Interviewer: The target is a bacterial avidin family protein: MTTDLSGTWLGTYWHNGEPTRFEATLVQGGNGLSGRMQDDGPLGEAQVVGDIVGRKVSFSKTYIGAQSHSIDYAGTISEEGDSISGSWIIRGTRHSGNWEAKRGGDDLMQQLRRRMEQQTPVGAK

The starting minibinder is: SAPILFGAFQRATRDALMDMIVWIDEGGSEEHRQAAVAEFRVFVRRYRAAVAALKAEGADDDLREAEETYRQVTAFTRRLFGNVQ

Modelled complex:
Amino acid sequence: MTTDLSGTWLGTYWHNGEPTRFEATLVQGGNGLSGRMQDDGPLGEAQVVGDIVGRKVSFSKTYIGAQSHSIDYAGTISEEGDSISGSWIIRGTRHSGNWEAKRGGDDLMQQLRRRMEQQTPVGAK
Amino acid sequence: SAPILFGAFQRATRDALMDMIVWIDEGGSEEHRQAAVAEFRVFVRRYRAAVAALKAEGADDDLREAEETYRQVTAFTRRLFGNVQ
Repeated sequence: MTTDLSGTWLGTYWHNGEPTRFEATLVQGGNGLSGRMQDDGPLGEAQVVGDIVGRKVSFSKTYIGAQSHSIDYAGTISEEGDSISGSWIIRGTRHSGNWEAKRGGDDLMQQLRRRMEQQTPVGAK
Repeated sequence: SAPILFGAFQRATRDALMDMIVWIDEGGSEEHRQAAVAEFRVFVRRYRAAVAALKAEGADDDLREAEETYRQVTAFTRRLFGNVQ
């Protein structure tokens, strides 16, 4: 079954041990994936184009502007469809790293609050 | 400017909340705890910068929102990790 990745995702990628936060807005049509990513770093906004087969996602991230280079991302979507983890590589180089993301959703505070209630042991209150 | 700094604070808020969610979902690993604490410290710095700019520009509604958000995120962090500096 194809998981619908449309929506907002919040994540982190690592390069040389240094994390960079990002926000992605993705649109999925069939197996096709497109969207934009906004990094917390100086490179800024990038375009995303890729595809999904089963729970495997692959996309190219291309920064918008004069520094137009691409990074290949590959990842596996969780069974719940709310998280992704994987690796990235700059094609033709030895540079690579890990990345992960979770759905941003409208109400992260409420999502966290619900999880903290479930962390209460076996309902013994 | 206040809009830019408030946006940076909102992004840091989302990052801090997400890292706490990840900590819980991944079973409380030490590596994810350290990442969440580091992100909370970024969140505090971004809060301070945003509040200063919002006060200077008289953006009272955004200021109240920032202060409420700070209180809530700090409460979550304290519940999960104890006091963090």

Designer: The structures and the effects of edits all come from computation, with nothing measured experimentally.

Interviewer: What does R79K do in the binder's third helix?

Designer: Computed binding stays about level. Lysine rests against target M116 as arginine does, which suggests that the carbon stretch of either side chain can serve. The starting design remains the baseline, the best design so far.

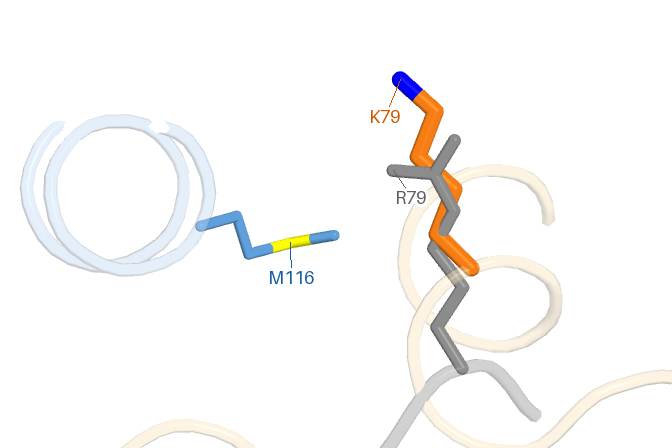
R79K beside target M116, with the old side chain gray, the new one orange and the target's residues blue. In every panel, a dashed line is a polar contact in that particular model; the discussion ignores those that don't recur across predictions.

Interviewer: And R14L, in the first helix?

Designer: The modelled interaction hardly changes. Leucine keeps arginine's contacts with target L10 and L108 but gives up the salt bridge to E23, while binder V22 and D25 stop packing against target K102. That bridge seems dispensable here, but the edit is not kept.

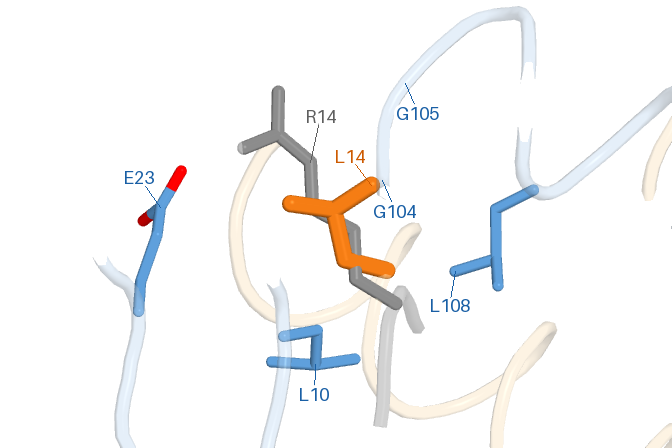
R14L with target L10, E23 and L108.

Interviewer: What about L17F/D19H/L80E, spanning the first and third helices?

Designer: That variant is predicted to diminish binding and has no reliable placement. In the baseline, binder L17 meets target L108 and M109, binder D19 pairs with target R21, and binder L80 touches target M116. Extra bulk, a lost salt bridge or a charge beside methionine could each be responsible.

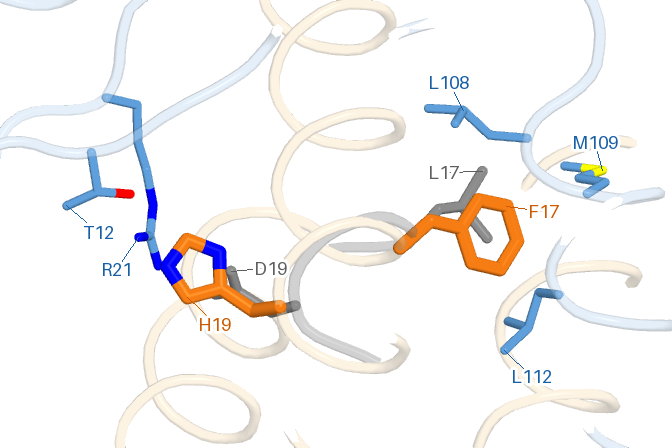
L17F and D19H laid onto the earlier pose, near target R21, L108 and M109.

Interviewer: How does M20V fare in the first helix?

Designer: Computed binding goes down. Binder M20 reaches target L112, and with valine the docking becomes uncertain. A shorter, branched side chain may fall short of that leucine, and it also suits a helix less well.

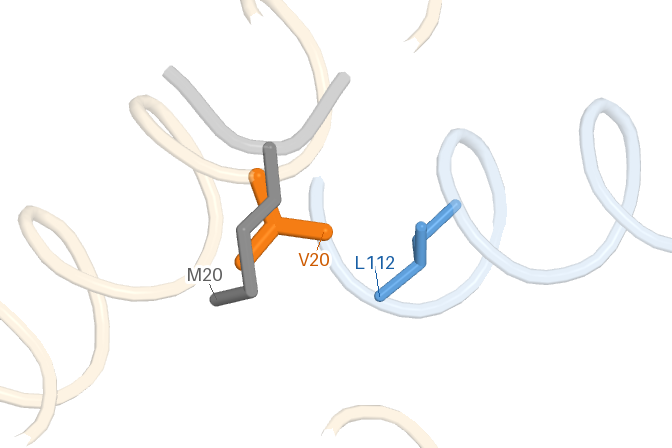
M20V beside target L112.

Interviewer: What happens with R11K/I21M/R79V?

Designer: It is about equal by the score, so the baseline stays. The binder shifts, position 11 loses its faint touch on target D40, and V79 still meets target M116. Methionine at 21 keeps target L112 and R115 while trading K102 for L108 and Q111. Binder V22 and D25 also lose their packing against target K102, so gains and losses may cancel.

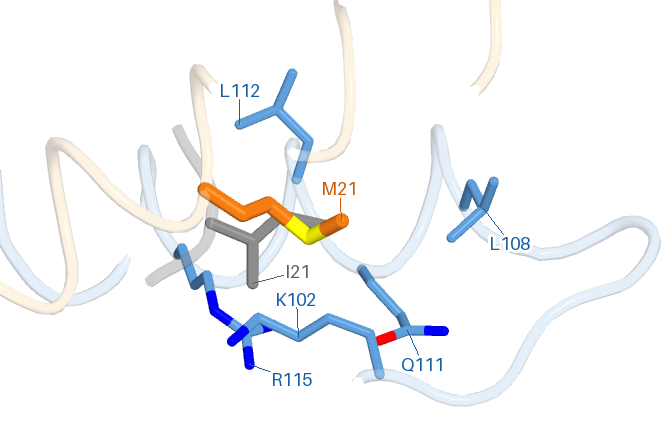
I21M among target K102, L108, Q111, L112 and R115.

Interviewer: And I21Q alone?

Designer: It is predicted to destabilize the complex, leaving no dependable pose. Binder I21 sits against target L112 and the long side chains of K102 and R115. Glutamine is close to methionine in size, so its polar amide is the likelier problem in this greasy spot.

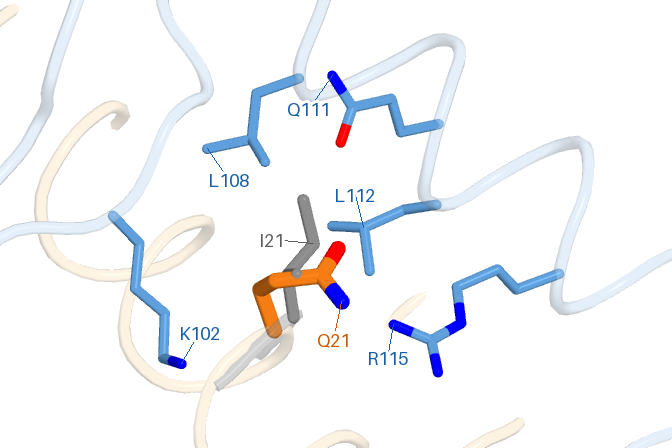
I21Q with target K102, L112 and R115.

Interviewer: What does R46A do in the second helix?

Designer: Predicted binding is essentially unchanged, and arginine stays. Neither residue holds a steady contact with the target in this design, which fits that result.

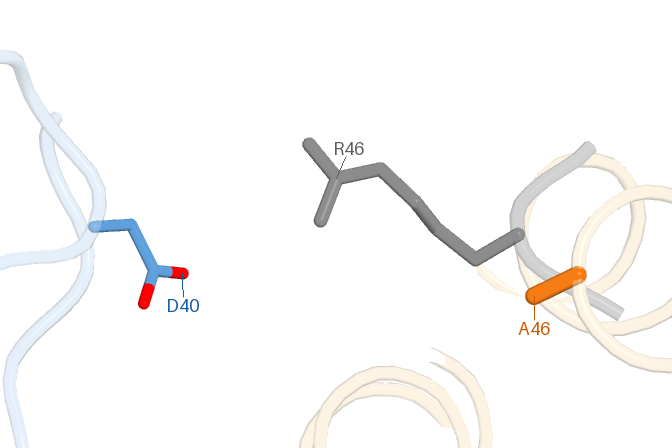
R46A with target D40.

Interviewer: And V73L, in the third?

Designer: The modelled interaction is about as strong as before. Valine only grazes target M109, whereas the longer leucine settles against it. The added hydrophobic contact brings no clear benefit, so it is not adopted.

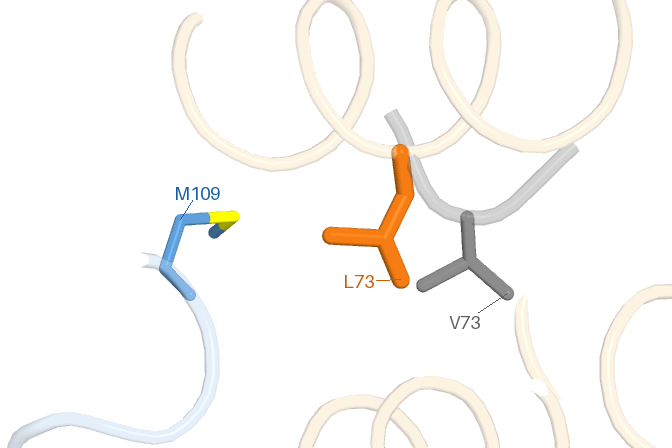
V73L beside target M109.

Interviewer: How about R14Y/L17I/M18H, all in the first helix?

Designer: This variant is inferior by the score, and its position on the target is unclear. The original three residues together cover target L10, K102, L108 and M109, with binder R14 also bridging to target E23. Two new rings and altered branching may disrupt that fit, though no single edit can be blamed.

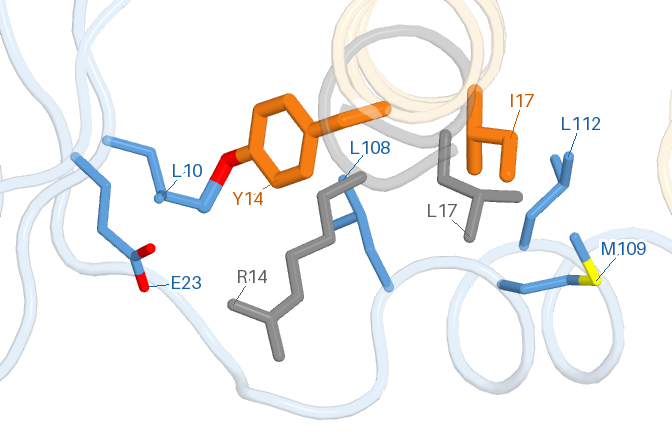
R14Y and L17I near target L10, E23, L108 and M109.

Interviewer: What comes of M18R/A50L/F76L, one edit in each helix?

Designer: Computed binding holds steady, and the baseline is retained. The pose moves, and position 18 leaves target L10 and K102 to brush D82. Binder L50 has no steady contact, while L76 keeps phenylalanine's partners, target M109, L112, R113 and M116. Binder R14, D15 and V22 lose some packing, perhaps offset by binder I21 reaching target L108.

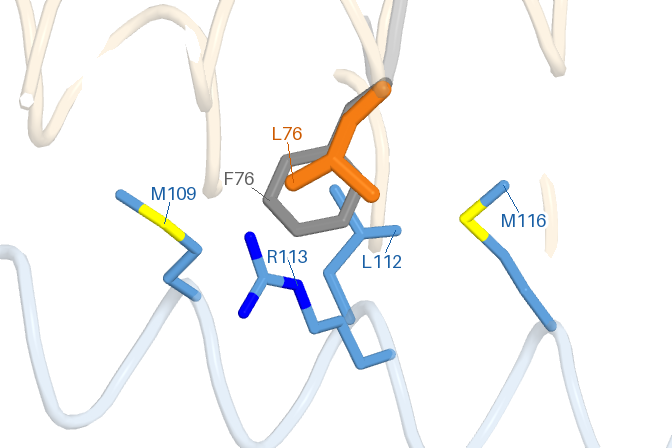
F76L with target M109, L112, R113 and M116, the old binder laid onto the new pose.

Interviewer: And R46N/T69W/R79F, in the second and third helices?

Designer: The modelled interaction gets weaker, with no trustworthy arrangement of the pair. Binder T69 originally skims target M109, and binder R79 lies against target M116. Since position 46 tolerates alanine and 79 tolerates lysine or valine, crowding by the new aromatic rings is plausible but unproven.

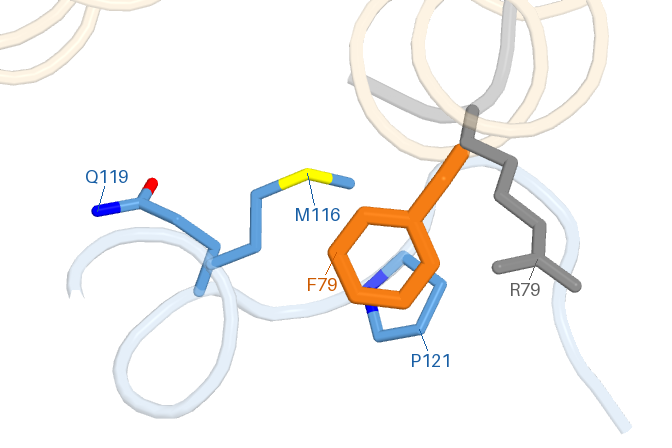
R79F near target M116, Q119 and P121.

Interviewer: What about I24A, late in the first helix?

Designer: It is predicted to diminish binding, and the pose becomes doubtful. Isoleucine leans on target R115 and Q119. Alanine's lone methyl group probably cannot fill the same space against the target's helix.

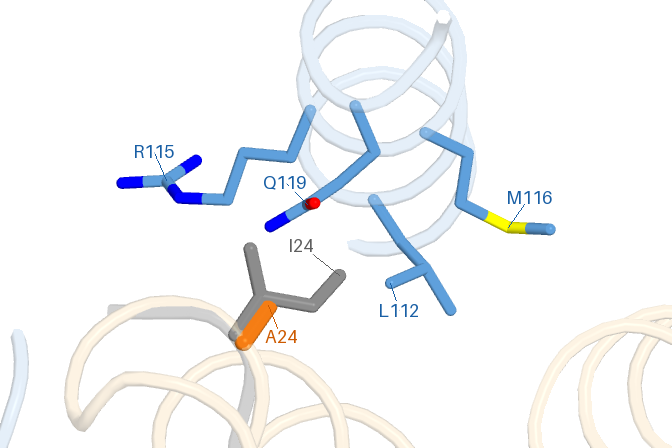
I24A laid onto the earlier pose, with target L112, R115, M116 and Q119.

Interviewer: Back at binder position 21, how does I21V do?

Designer: It roughly ties by the score, so isoleucine stays. Valine preserves the contacts with target K102, L112 and R115, although binder R14 loses target L108. Taken with methionine and glutamine, this suggests that being nonpolar matters more here than exact size.

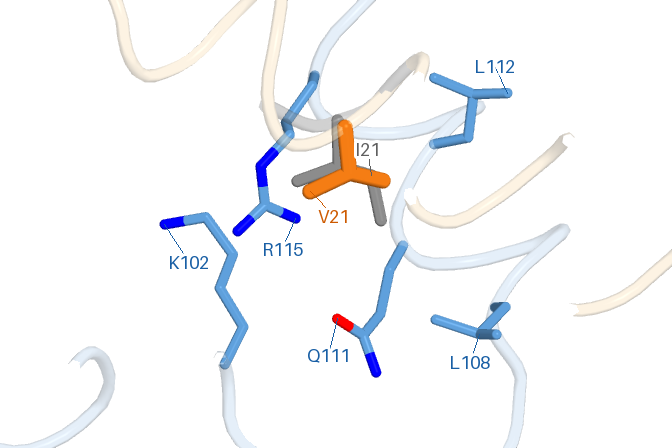
I21V with target K102, L112 and R115.

Interviewer: What is the result of M20F/D25Q/F76R?

Designer: Computed binding drops, and the binder cannot be placed with confidence. The edits enlarge the residue facing target L112, remove the charge that pairs with target K102 and R115, and put a positive charge on a largely hydrophobic patch beside target R113. Any of these could hurt.

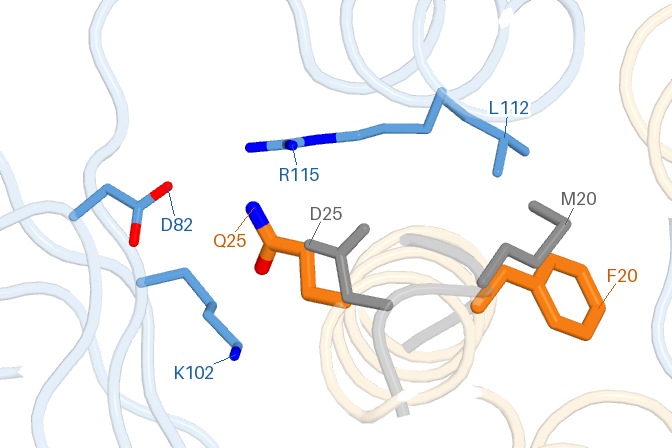
D25Q and M20F near target D82, K102, L112 and R115.

Interviewer: And I4L/E39M/F76H?

Designer: This variant is predicted to boost binding and becomes the baseline. Binder position 4 has no steady contact either way. In the second helix, M39 replaces a salt bridge to target R21 with packing. Binder H76 keeps target L112 and M116 but lets go of M109 and R113. Elsewhere, binder H32 gains a hydrogen bond to target E100, and binder R46 a salt bridge to target D40. Those polar links may explain the gain, but the credit belongs to the set.

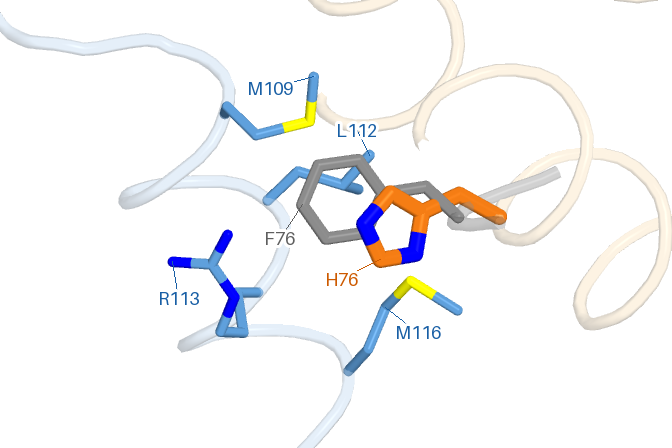
F76H with target M109, L112, R113 and M116.

Interviewer: From that baseline, what does S29P do?

Designer: It is predicted to destabilize the complex severely, and no convincing pose remains. Binder S29 lies in the loop between the first two helices with no steady target contact, so contacts do not explain this. Proline may restrict the backbone and misalign the helices.

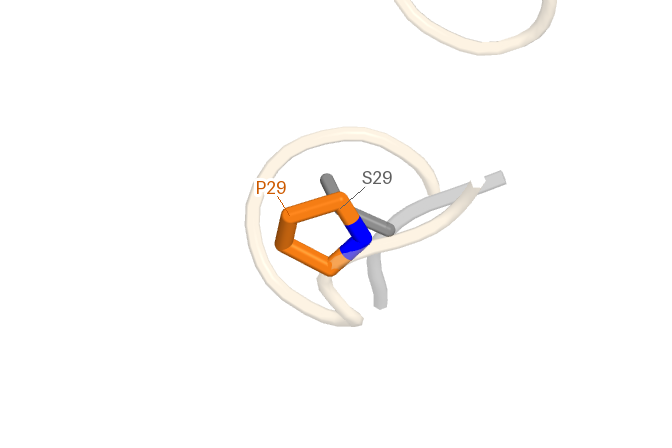
S29P laid onto the earlier pose, with no target residue close enough to draw.

Interviewer: What about H76L?

Designer: It is inferior by the score, so histidine stays. Leucine adds target M109 to the contacts with L112 and M116, yet the hydrogen bond from binder H32 to target E100 disappears. Leucine is tolerated in the earlier combination, so the preference may depend on how the rest of the binder sits.

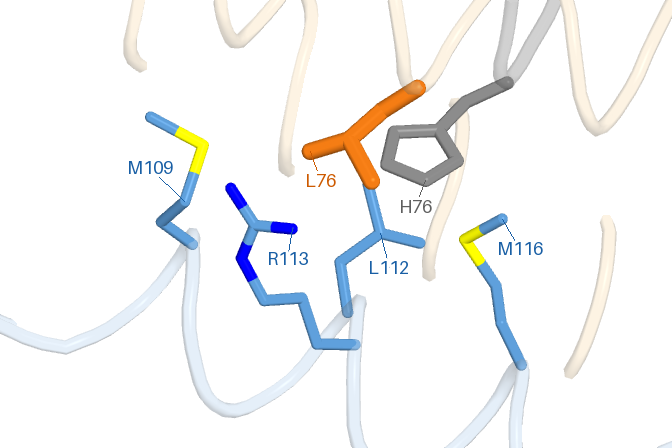
H76L with target M109, L112, R113 and M116.

Interviewer: How does D15F fare in the first helix?

Designer: Computed binding goes up sharply, making this the baseline. Aspartate touches target R21 but sits near the like charge of target D40. Phenylalanine spreads across target L10, R21, F22 and D40, so it probably both relieves repulsion and fills a surface suited to a broad ring. Binder R11, R14 and I21 gain packing on target Q38, E23 and Q111, respectively. Some contacts go, including the salt bridge from binder D25 to target K102.

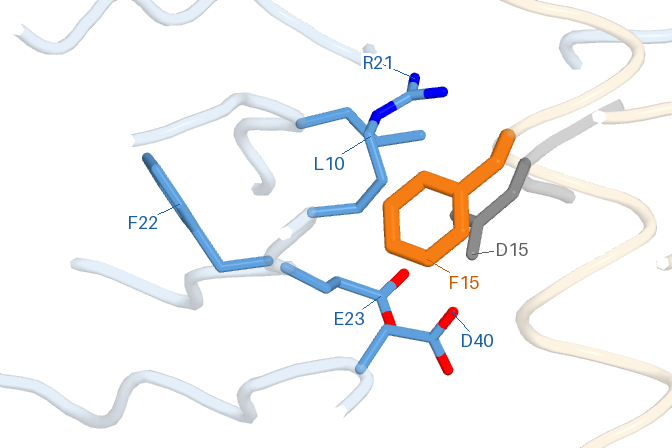
D15F among target L10, R21, F22, E23 and D40.

Interviewer: And M39D/H76F/L80N?

Designer: The modelled interaction is much the same, and the edits are not kept. Binder D39 forms a salt bridge with target R21, which methionine now only brushes. Binder F76 regains target M109 and R113, N80 touches target M116 as leucine does, and binder I21 picks up target L108. The contacts do not explain why these additions bring no gain.

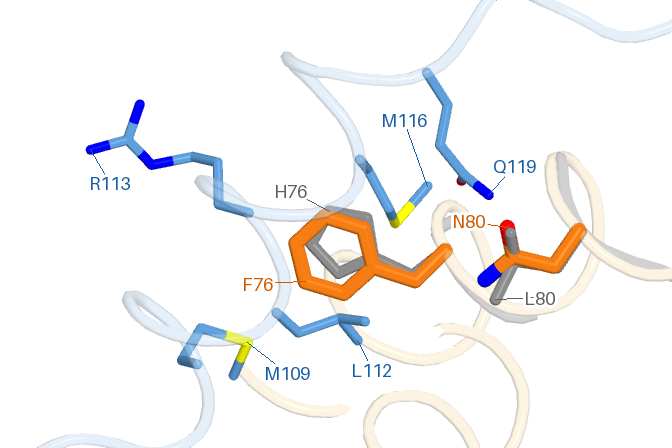
H76F and L80N with target M109, L112, R113, M116 and Q119.

Interviewer: Which design comes out best overall?

Designer: The one carrying I4L/D15F/E39M/F76H, which is far superior to the start by the score and has a confidently predicted interface: SAPLLFGAFQRATRFALMDMIVWIDEGGSEEHRQAAVAMFRVFVRRYRAAVAALKAEGADDDLREAEETYRQVTAHTRRLFGNVQ

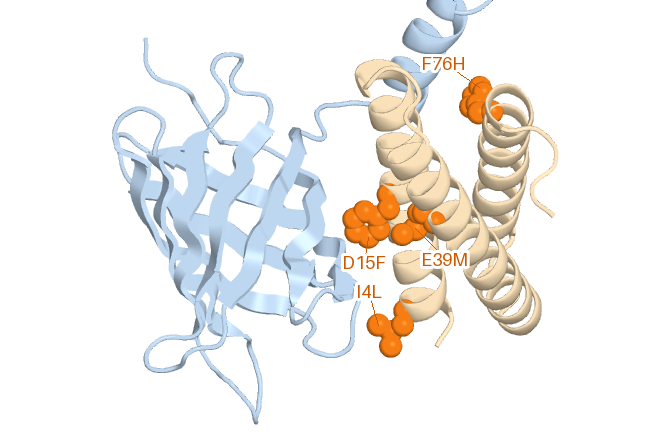
The final complex, with the target pale blue, the binder pale orange and side chains that differ from the start as orange spheres.

Interviewer: So what does this target want from a binder?

Designer: The predictions favor a first helix that lays nonpolar side chains across both the target's strands and its helix. The clearest gain comes from phenylalanine at binder position 15, over target L10, R21 and F22. Binder L17, M20, I21 and I24 follow the target helix from L108 to Q119. Position 21 accepts several nonpolar residues, while 20 and 24 appear to need their reach. From the third helix, H76, R79 and L80 gather around target M116, with histidine favored over leucine at 76 and more freedom at 79.

Around that core, the favored design pairs opposite charges: binder R11 and R46 with target D40, binder R14 with target E23, binder D19 with target R21, and binder D25 with target R115, though not every bridge seems essential. The predictions argue against aspartate at binder position 15, a polar amide at 21, shortening 20 or 24, and proline at loop position 29.